The target is the preprotein translocase subunit SecB from Listeria.

Target sequence: MKLKNSIFRFENPVLTDMYFKVNDDFIKEKMDTDTESANGSIMVKREDDELNEALVRLTIIIGEKGDSFPFELKLTMESKFLWQEGIDEETINTLLTVNAPALLLAYIRPMVSSITDSSEYPTYHIPFIDFASTEMTPTEYND

Starting minibinder sequence: NNMTKKEKKEFARALNSILMRLADSGPEEALKFAEDLYEKVEDFDAKVIVDFAIQMVEVAIEFQERARRRQ

All structures and binding outcomes here come from computational prediction, not from measurement.

## Design 1: E58N

E58N, in the binder's third helix, performs about as well in silico as the starting design. Glu58 only grazes the target's Lys4, and the shorter, neutral Asn makes no lasting contact. The charge appears to contribute little here, and the change is not kept.

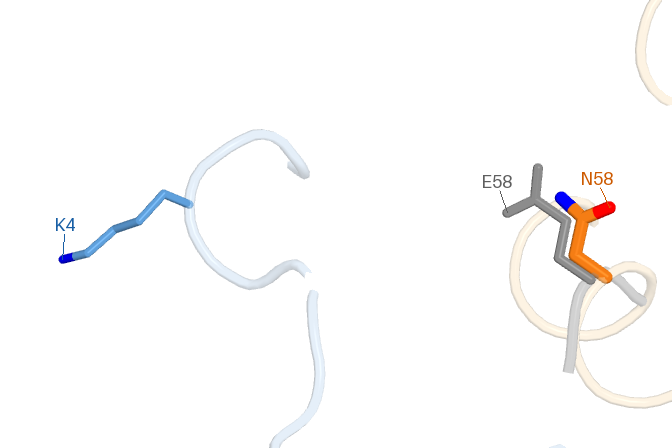
E58N near target Lys4, with the old side chain in gray, the new one in orange and target residues in blue. In every panel, a dashed line is a polar contact in that particular model; a bond that most other predictions lack is treated as absent in the text.

## Design 2: M20F/D45R

M20F/D45R, in the first and third helices, is expected to reduce affinity sharply and is dropped. Met20 has no stable target contact at this stage, whereas Asp45 hydrogen-bonds to the target's Thr91 and the backbone of its Asp88. The variant cannot be placed reliably on the target. A long, positive Arg may disrupt those bonds, but the bulky Phe could also be responsible.

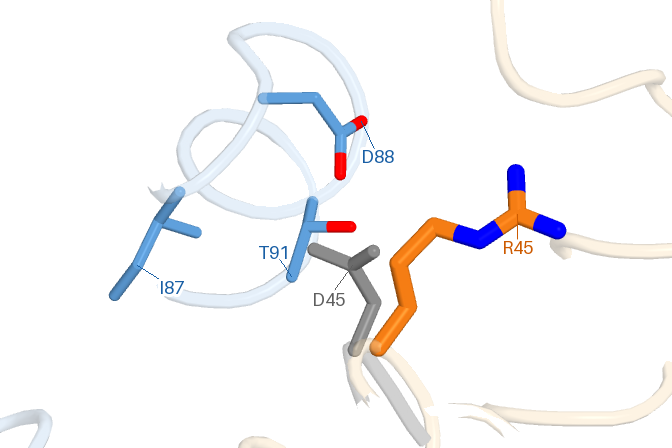
D45R beside target Ile87, Asp88 and Thr91.

## Design 3: F63Y

With F63Y, late in the third helix, predicted affinity is essentially unchanged. Phe63 rests against the target's Tyr107 and Pro110, while Tyr retains only the Pro110 contact. An aromatic ring still seems to fit, but the added hydroxyl brings no evident benefit, so Phe stays.

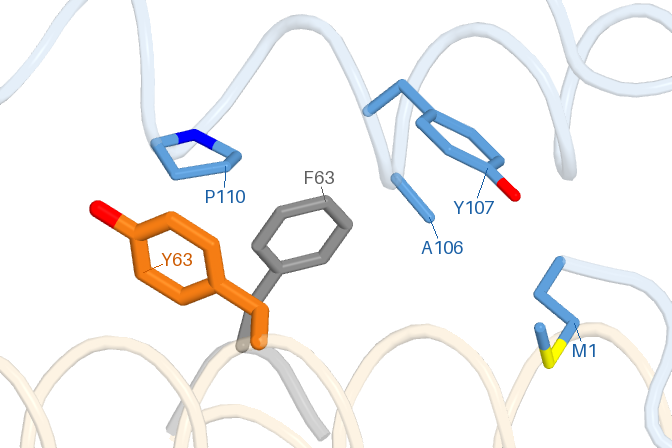
F63Y with target Ala106, Tyr107 and Pro110.

## Design 4: R13Y

R13Y, in the first helix, matches the starting design in silico. Arg13 lightly brushes the target's Asp130 and Ala132, whereas Tyr lies against Val98, Phe128 and Asp130. Additional contact does not necessarily make a better design, and Arg is retained.

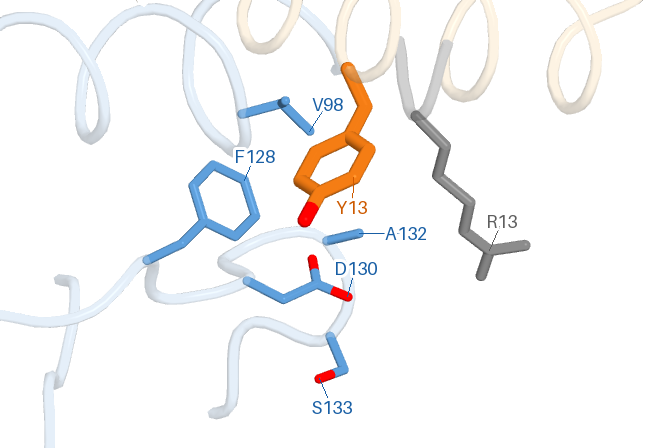
R13Y among target Val98, Phe128, Asp130 and Ala132.

## Design 5: F52N

F52N, in the middle of the third helix, underperforms the starting design in silico by a wide margin and is discarded. Phe52 occupies a largely hydrophobic pocket formed by the target's strand residues Phe8, Phe10 and Phe81 and helical residues Asn99 and Leu103. With Asn, no dependable binding arrangement emerges. A polar amide is probably a poor substitute for a ring among these aromatic side chains.

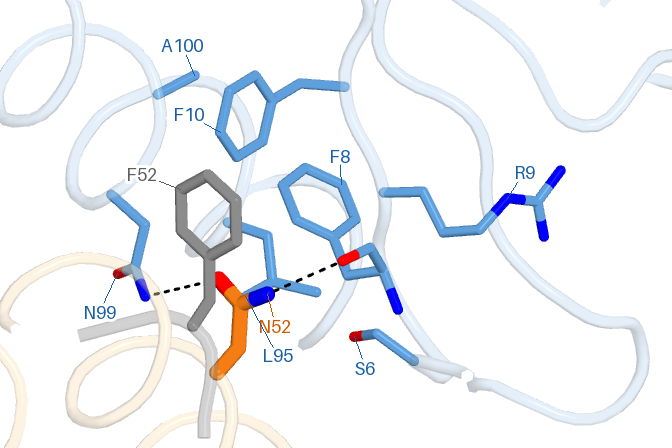
F52N with target Phe8, Phe10, Leu95 and Asn99.

## Design 6: F52E

A large loss of affinity is predicted for F52E, at the same third-helix position, so Phe remains. The model again cannot settle on how the binder sits. Glu would remove the aromatic contacts and bring a negative charge into a mostly nonpolar pocket, where giving up its surrounding water is likely to be costly.

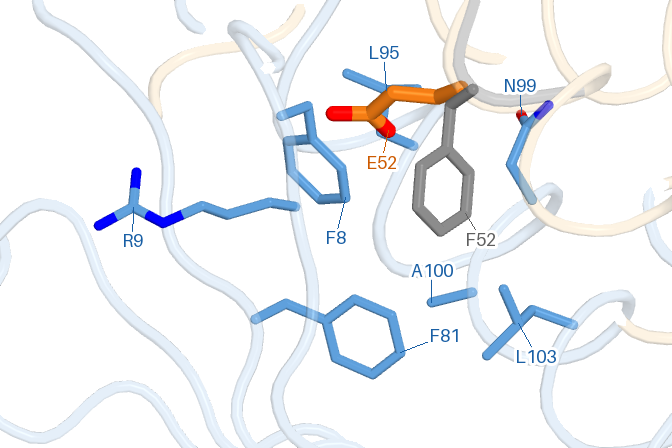
F52E, laid onto the earlier design's pose, near target Phe8, Phe81, Asn99 and Leu103.

## Design 7: M20T

M20T, in the first helix, neither outperforms nor underperforms the starting design in silico. Thr touches the target's Phe128, where Met had no consistent partner, and the binder's Glu58 gains a salt bridge to target Lys2. These additions bring no clear advantage, and the change is left behind.

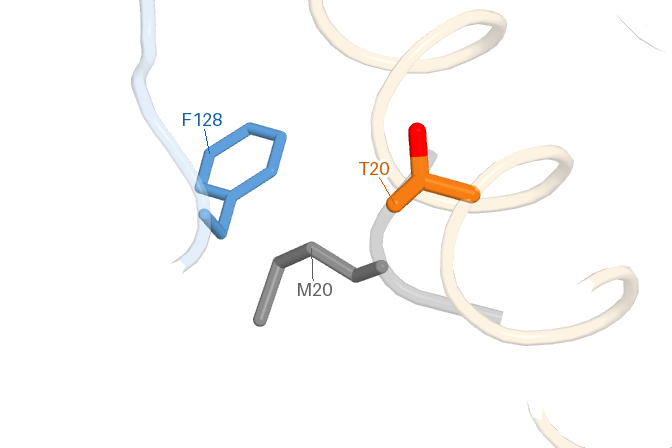
M20T next to target Phe128.

## Design 8: M56K

M56K, in the third helix, is expected to enhance affinity and becomes the best design so far. Both Met and Lys lie against the target's Ala102 and Leu103, so the contacts do not explain the gain. One possibility is that the hydrocarbon stem of Lys preserves the packing while its charged tip remains in water.

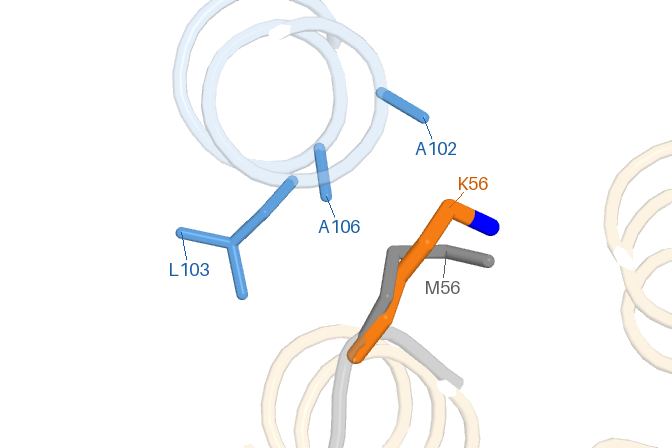
M56K against target Ala102, Leu103 and Ala106.

## Design 9: D45E/K56S

D45E/K56S, both in the third helix, comes out level in silico with the best design so far. Glu45 keeps the hydrogen bond to the backbone of target Asp88, but loses the one to Thr91 and brings its negative charge near the Asp88 side chain. The small Ser56 only skims Ala102, Leu103 and their neighbors, while the binder's Val59 gains contact with target Ala106. Gains and losses may offset each other, and neither change is kept.

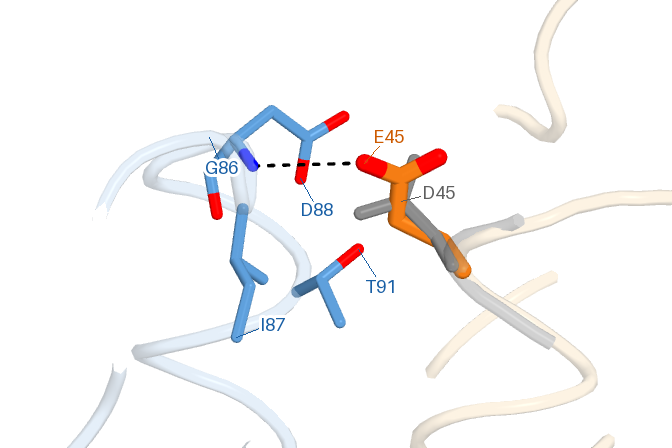
D45E beside target Gly86, Ile87, Asp88 and Thr91.

## Design 10: A12M/K32E

A12M/K32E, in the first and second helices, outperforms the best design so far in silico and takes its place. Ala12 lightly touches the target's Thr94, Val98 and Asn99, whereas Met just reaches Thr91. Position 32 has no stable target contact as either Lys or Glu.

The binder also shifts on the target. Its Lys9 forms a salt bridge with target Glu90, and its Asn16 hydrogen-bonds to Asn99. Meanwhile, binder Lys5 and Lys8 leave Glu90, and Lys8 loses its hydrogen bond to Thr91. The benefit may come from this repositioning, but it cannot be assigned to either change alone.

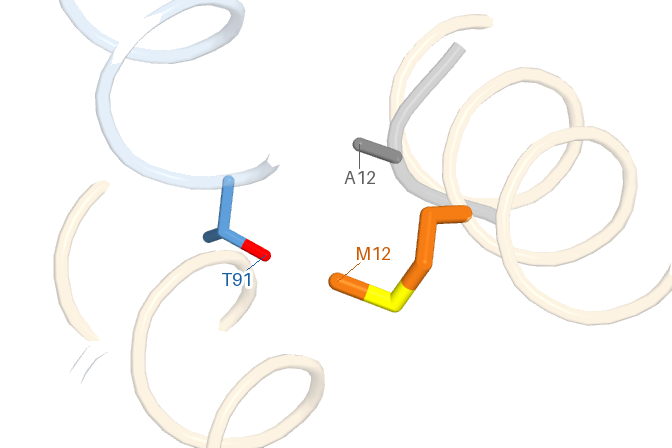
A12M near target Thr91, with the old binder laid onto the new pose.

## Design 11: K9Q

K9Q, in the first helix, is expected to leave affinity about where it is. Gln still lies against the target's Glu90, replacing the salt bridge with a hydrogen bond. A neutral polar partner seems to serve this acidic residue about as well as a charged one. Lys stays.

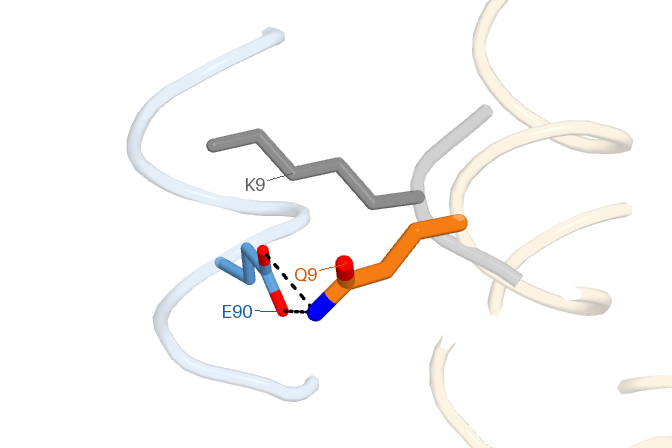
K9Q facing target Glu90.

## Design 12: D24E

For D24E, at the far end of the first helix, the in silico result is a tie with the best design so far. Asp and Glu both form a salt bridge with the target's Arg109 and touch Phe128. The site apparently accommodates either length of acidic side chain, and Asp is retained.

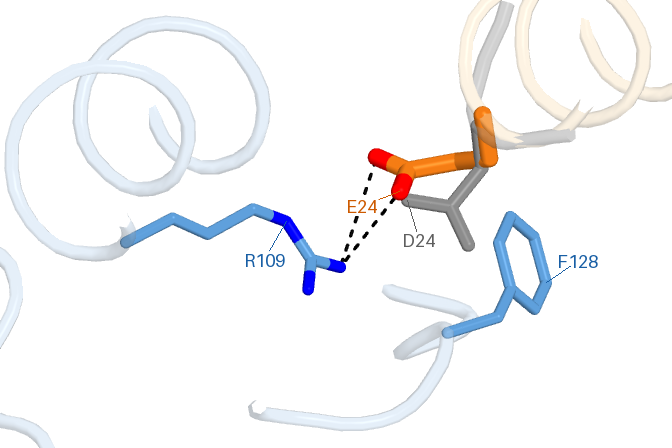
D24E with target Arg109 and Phe128.

## Design 13: F52L

F52L, in the third helix, is expected to reduce affinity greatly and is not adopted. Leu still reaches the target's Phe8, Leu95 and Asn99, but loses Phe10, Phe81 and Leu103. The binder's Lys8 also loses its salt bridge to target Asp88. Hydrophobic character alone seems insufficient in this background, perhaps because branched Leu cannot reproduce the fit of a flat ring.

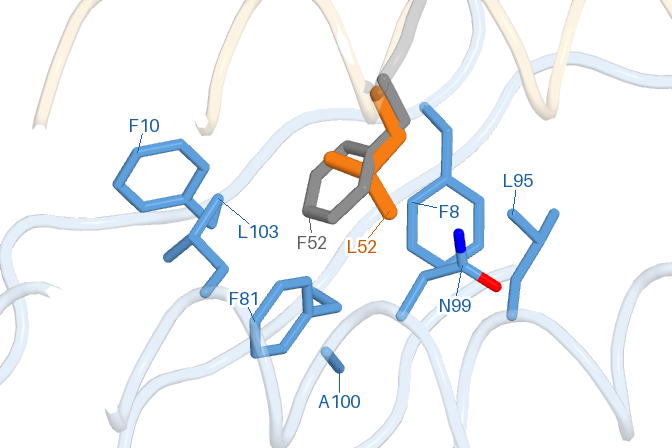
F52L among target Phe8, Phe10, Phe81, Leu95 and Leu103.

## Design 14: M20Q/F52A

M20Q/F52A, in the first and third helices, performs on a par in silico with the best design so far. Met20, which by now touches the target's Val98 and Phe128, gives way to a Gln against Ala102 and Phe128. Ala52 keeps only Phe8 and Asn99 from the pocket. Elsewhere, binder Ser17 gains a hydrogen bond to target Asp130, and binder Arg13 and Val48 add contacts, while the salt bridges from binder Lys8 and Arg21 disappear.

The contacts do not readily explain why Ala is tolerated here when Leu was not. Gln20 may compensate, or a very small side chain may let the helices settle differently. Neither change is tested alone, and neither is carried forward.

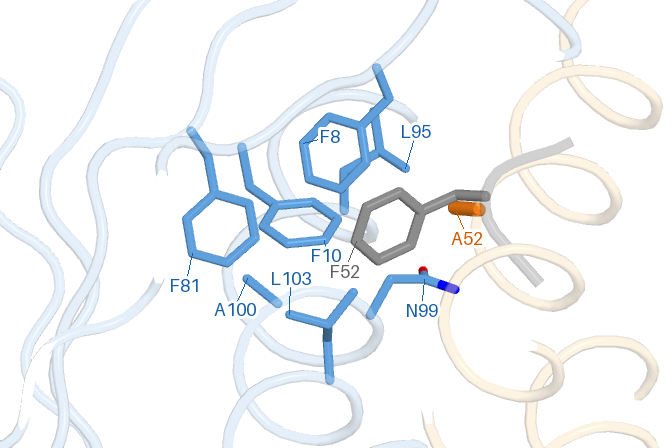
F52A with target Phe8, Phe10, Phe81, Asn99 and Leu103.

## Design 15: R21Q/Q55N

R21Q/Q55N, in the first and third helices, underperforms the best design so far in silico and is set aside. Arg21 lies against the target's Phe128 and forms a salt bridge with Asp130, and Gln keeps neither interaction. Asn55 preserves a hydrogen bond to target Ser6, but loses the bond to the Phe8 backbone and the contact with Phe10, probably because it is shorter than Gln. Either change, or both, could account for the decline.

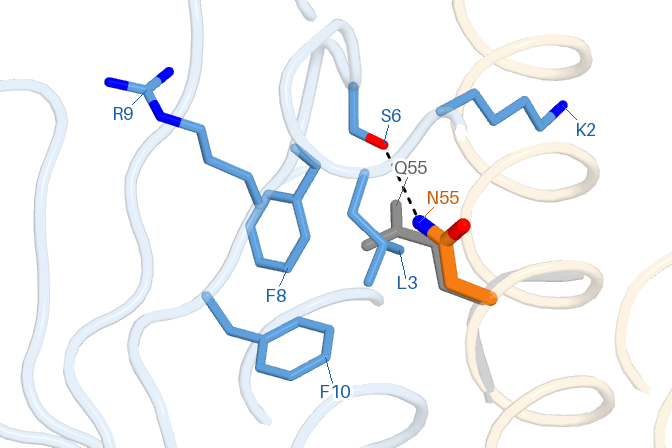
Q55N near target Ser6, Phe8 and Phe10.

## Design 16: R21L/F52L

Predicted affinity falls steeply with R21L/F52L, again in the first and third helices, and the pair is rejected. The modelled complex is too uncertain to read new contacts from. Leu21 cannot form Arg's salt bridge with target Asp130, and Leu52 removes the ring from the aromatic pocket. Because F52L alone already causes a large predicted loss, this design says little about position 21.

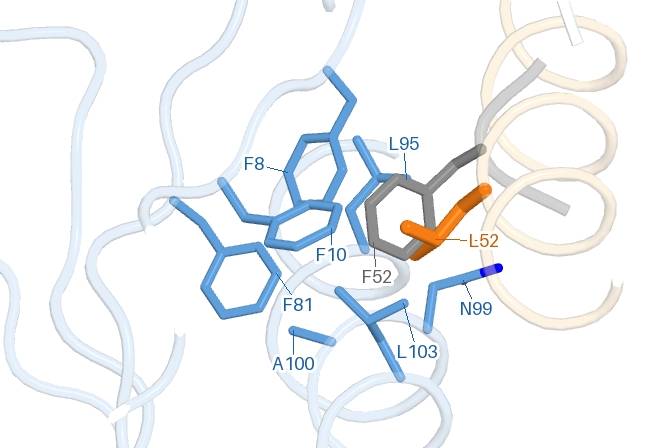
F52L with target Phe8, Phe10, Phe81, Asn99 and Leu103.

## Design 17: R13K/I49E

R13K/I49E, in the first and third helices, underperforms badly in silico and is not kept. Arg13 only brushes the target's Ala132, while Ile49 nestles against Thr91 and Leu95. The variant finds no reliable placement. Putting a charge against Leu95 is a likelier cause than exchanging Arg for Lys, although the changes are not separated.

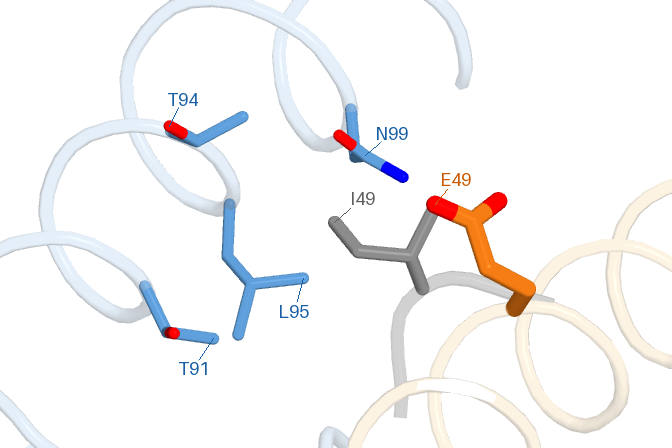
I49E beside target Thr91, Thr94, Leu95 and Asn99.

## Design 18: N16S

N16S, in the first helix, is expected to enhance affinity and becomes the best design so far. Ser keeps the hydrogen bond that Asn made to the target's Asn99. Nearby, binder Lys5, Lys8 and Met12 gain contacts with target Glu90, Asp88 and Thr94, respectively, while binder Lys9 releases Glu90 and Phe52 loses Leu95. Making the same bond with a smaller side chain may let the first helix sit more comfortably.

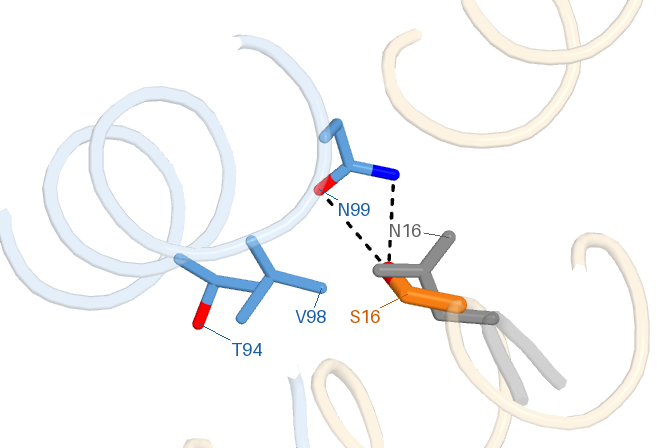
N16S with target Thr94, Val98 and Asn99.

## Design 19: F63G

With F63G, late in the third helix, the design underperforms the best design so far by a large margin in silico, so Phe stays. Gly loses the target's Tyr107 and scarcely reaches Pro110. Binder Lys9 regains target Glu90, but the Lys8 and Met12 contacts gained with N16S vanish, as does the salt bridge from binder Arg21 to target Asp130. Since Tyr was tolerated earlier, the missing ring is a plausible cause, and Gly may also destabilize the helix.

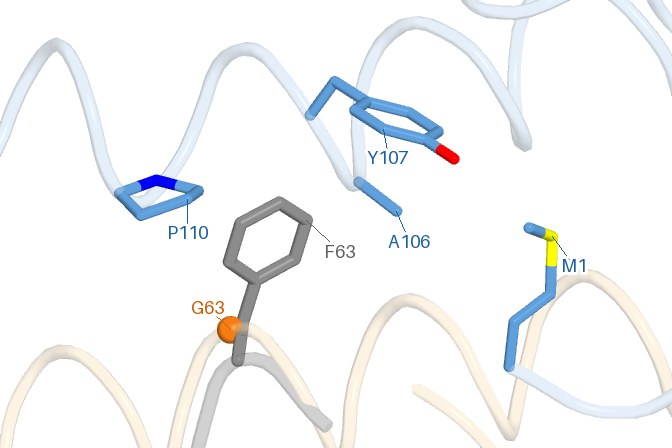
F63G near target Ala106, Tyr107 and Pro110.

## What the target favors

The best design overall is design 18, which carries A12M/N16S/K32E/M56K. It far outperforms the starting design in silico, and its interface is predicted with confidence.

Final sequence: NNMTKKEKKEFMRALSSILMRLADSGPEEALEFAEDLYEKVEDFDAKVIVDFAIQKVEVAIEFQERARRRQ

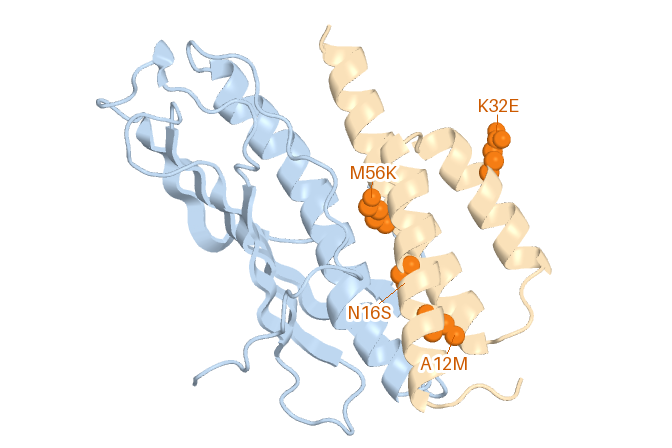
The final complex, with the target in pale blue, the binder in pale orange and the side chains that differ from the start as orange spheres.

The predictions favor a largely hydrophobic face on the binder's third helix. Phe52 fills the pocket around target Phe8, Phe10 and Phe81, and an aromatic ring at position 63 covers target Pro110. Binder Phe44 and Val48, which were never varied, meet target Ile7 and Ile87, while binder Ile49 meets Thr91 and Leu95. At position 56, Lys is preferred to Met beside target Ala102 and Leu103. Binder Asp45 and Gln55 supply hydrogen bonds to the target's backbone.

On the first helix, the predictions favor a small hydrogen-bonding Ser16 opposite target Asn99. Positive binder residues meet acidic target ones, with Lys5 at Glu90 and Arg21 at Asp130. Met12 and Glu32 are supported only as a pair, and binder positions 9, 13, 20, 24 and 58 each tolerate a substitution with little predicted effect.

The predictions argue most clearly against Asn, Glu or Leu at binder position 52 and Gly at 63, although Ala52 is tolerated alongside Gln20. Evidence from paired changes also suggests avoiding Arg at 45, an acid at 49, and the loss of Arg21 together with a shorter side chain at 55.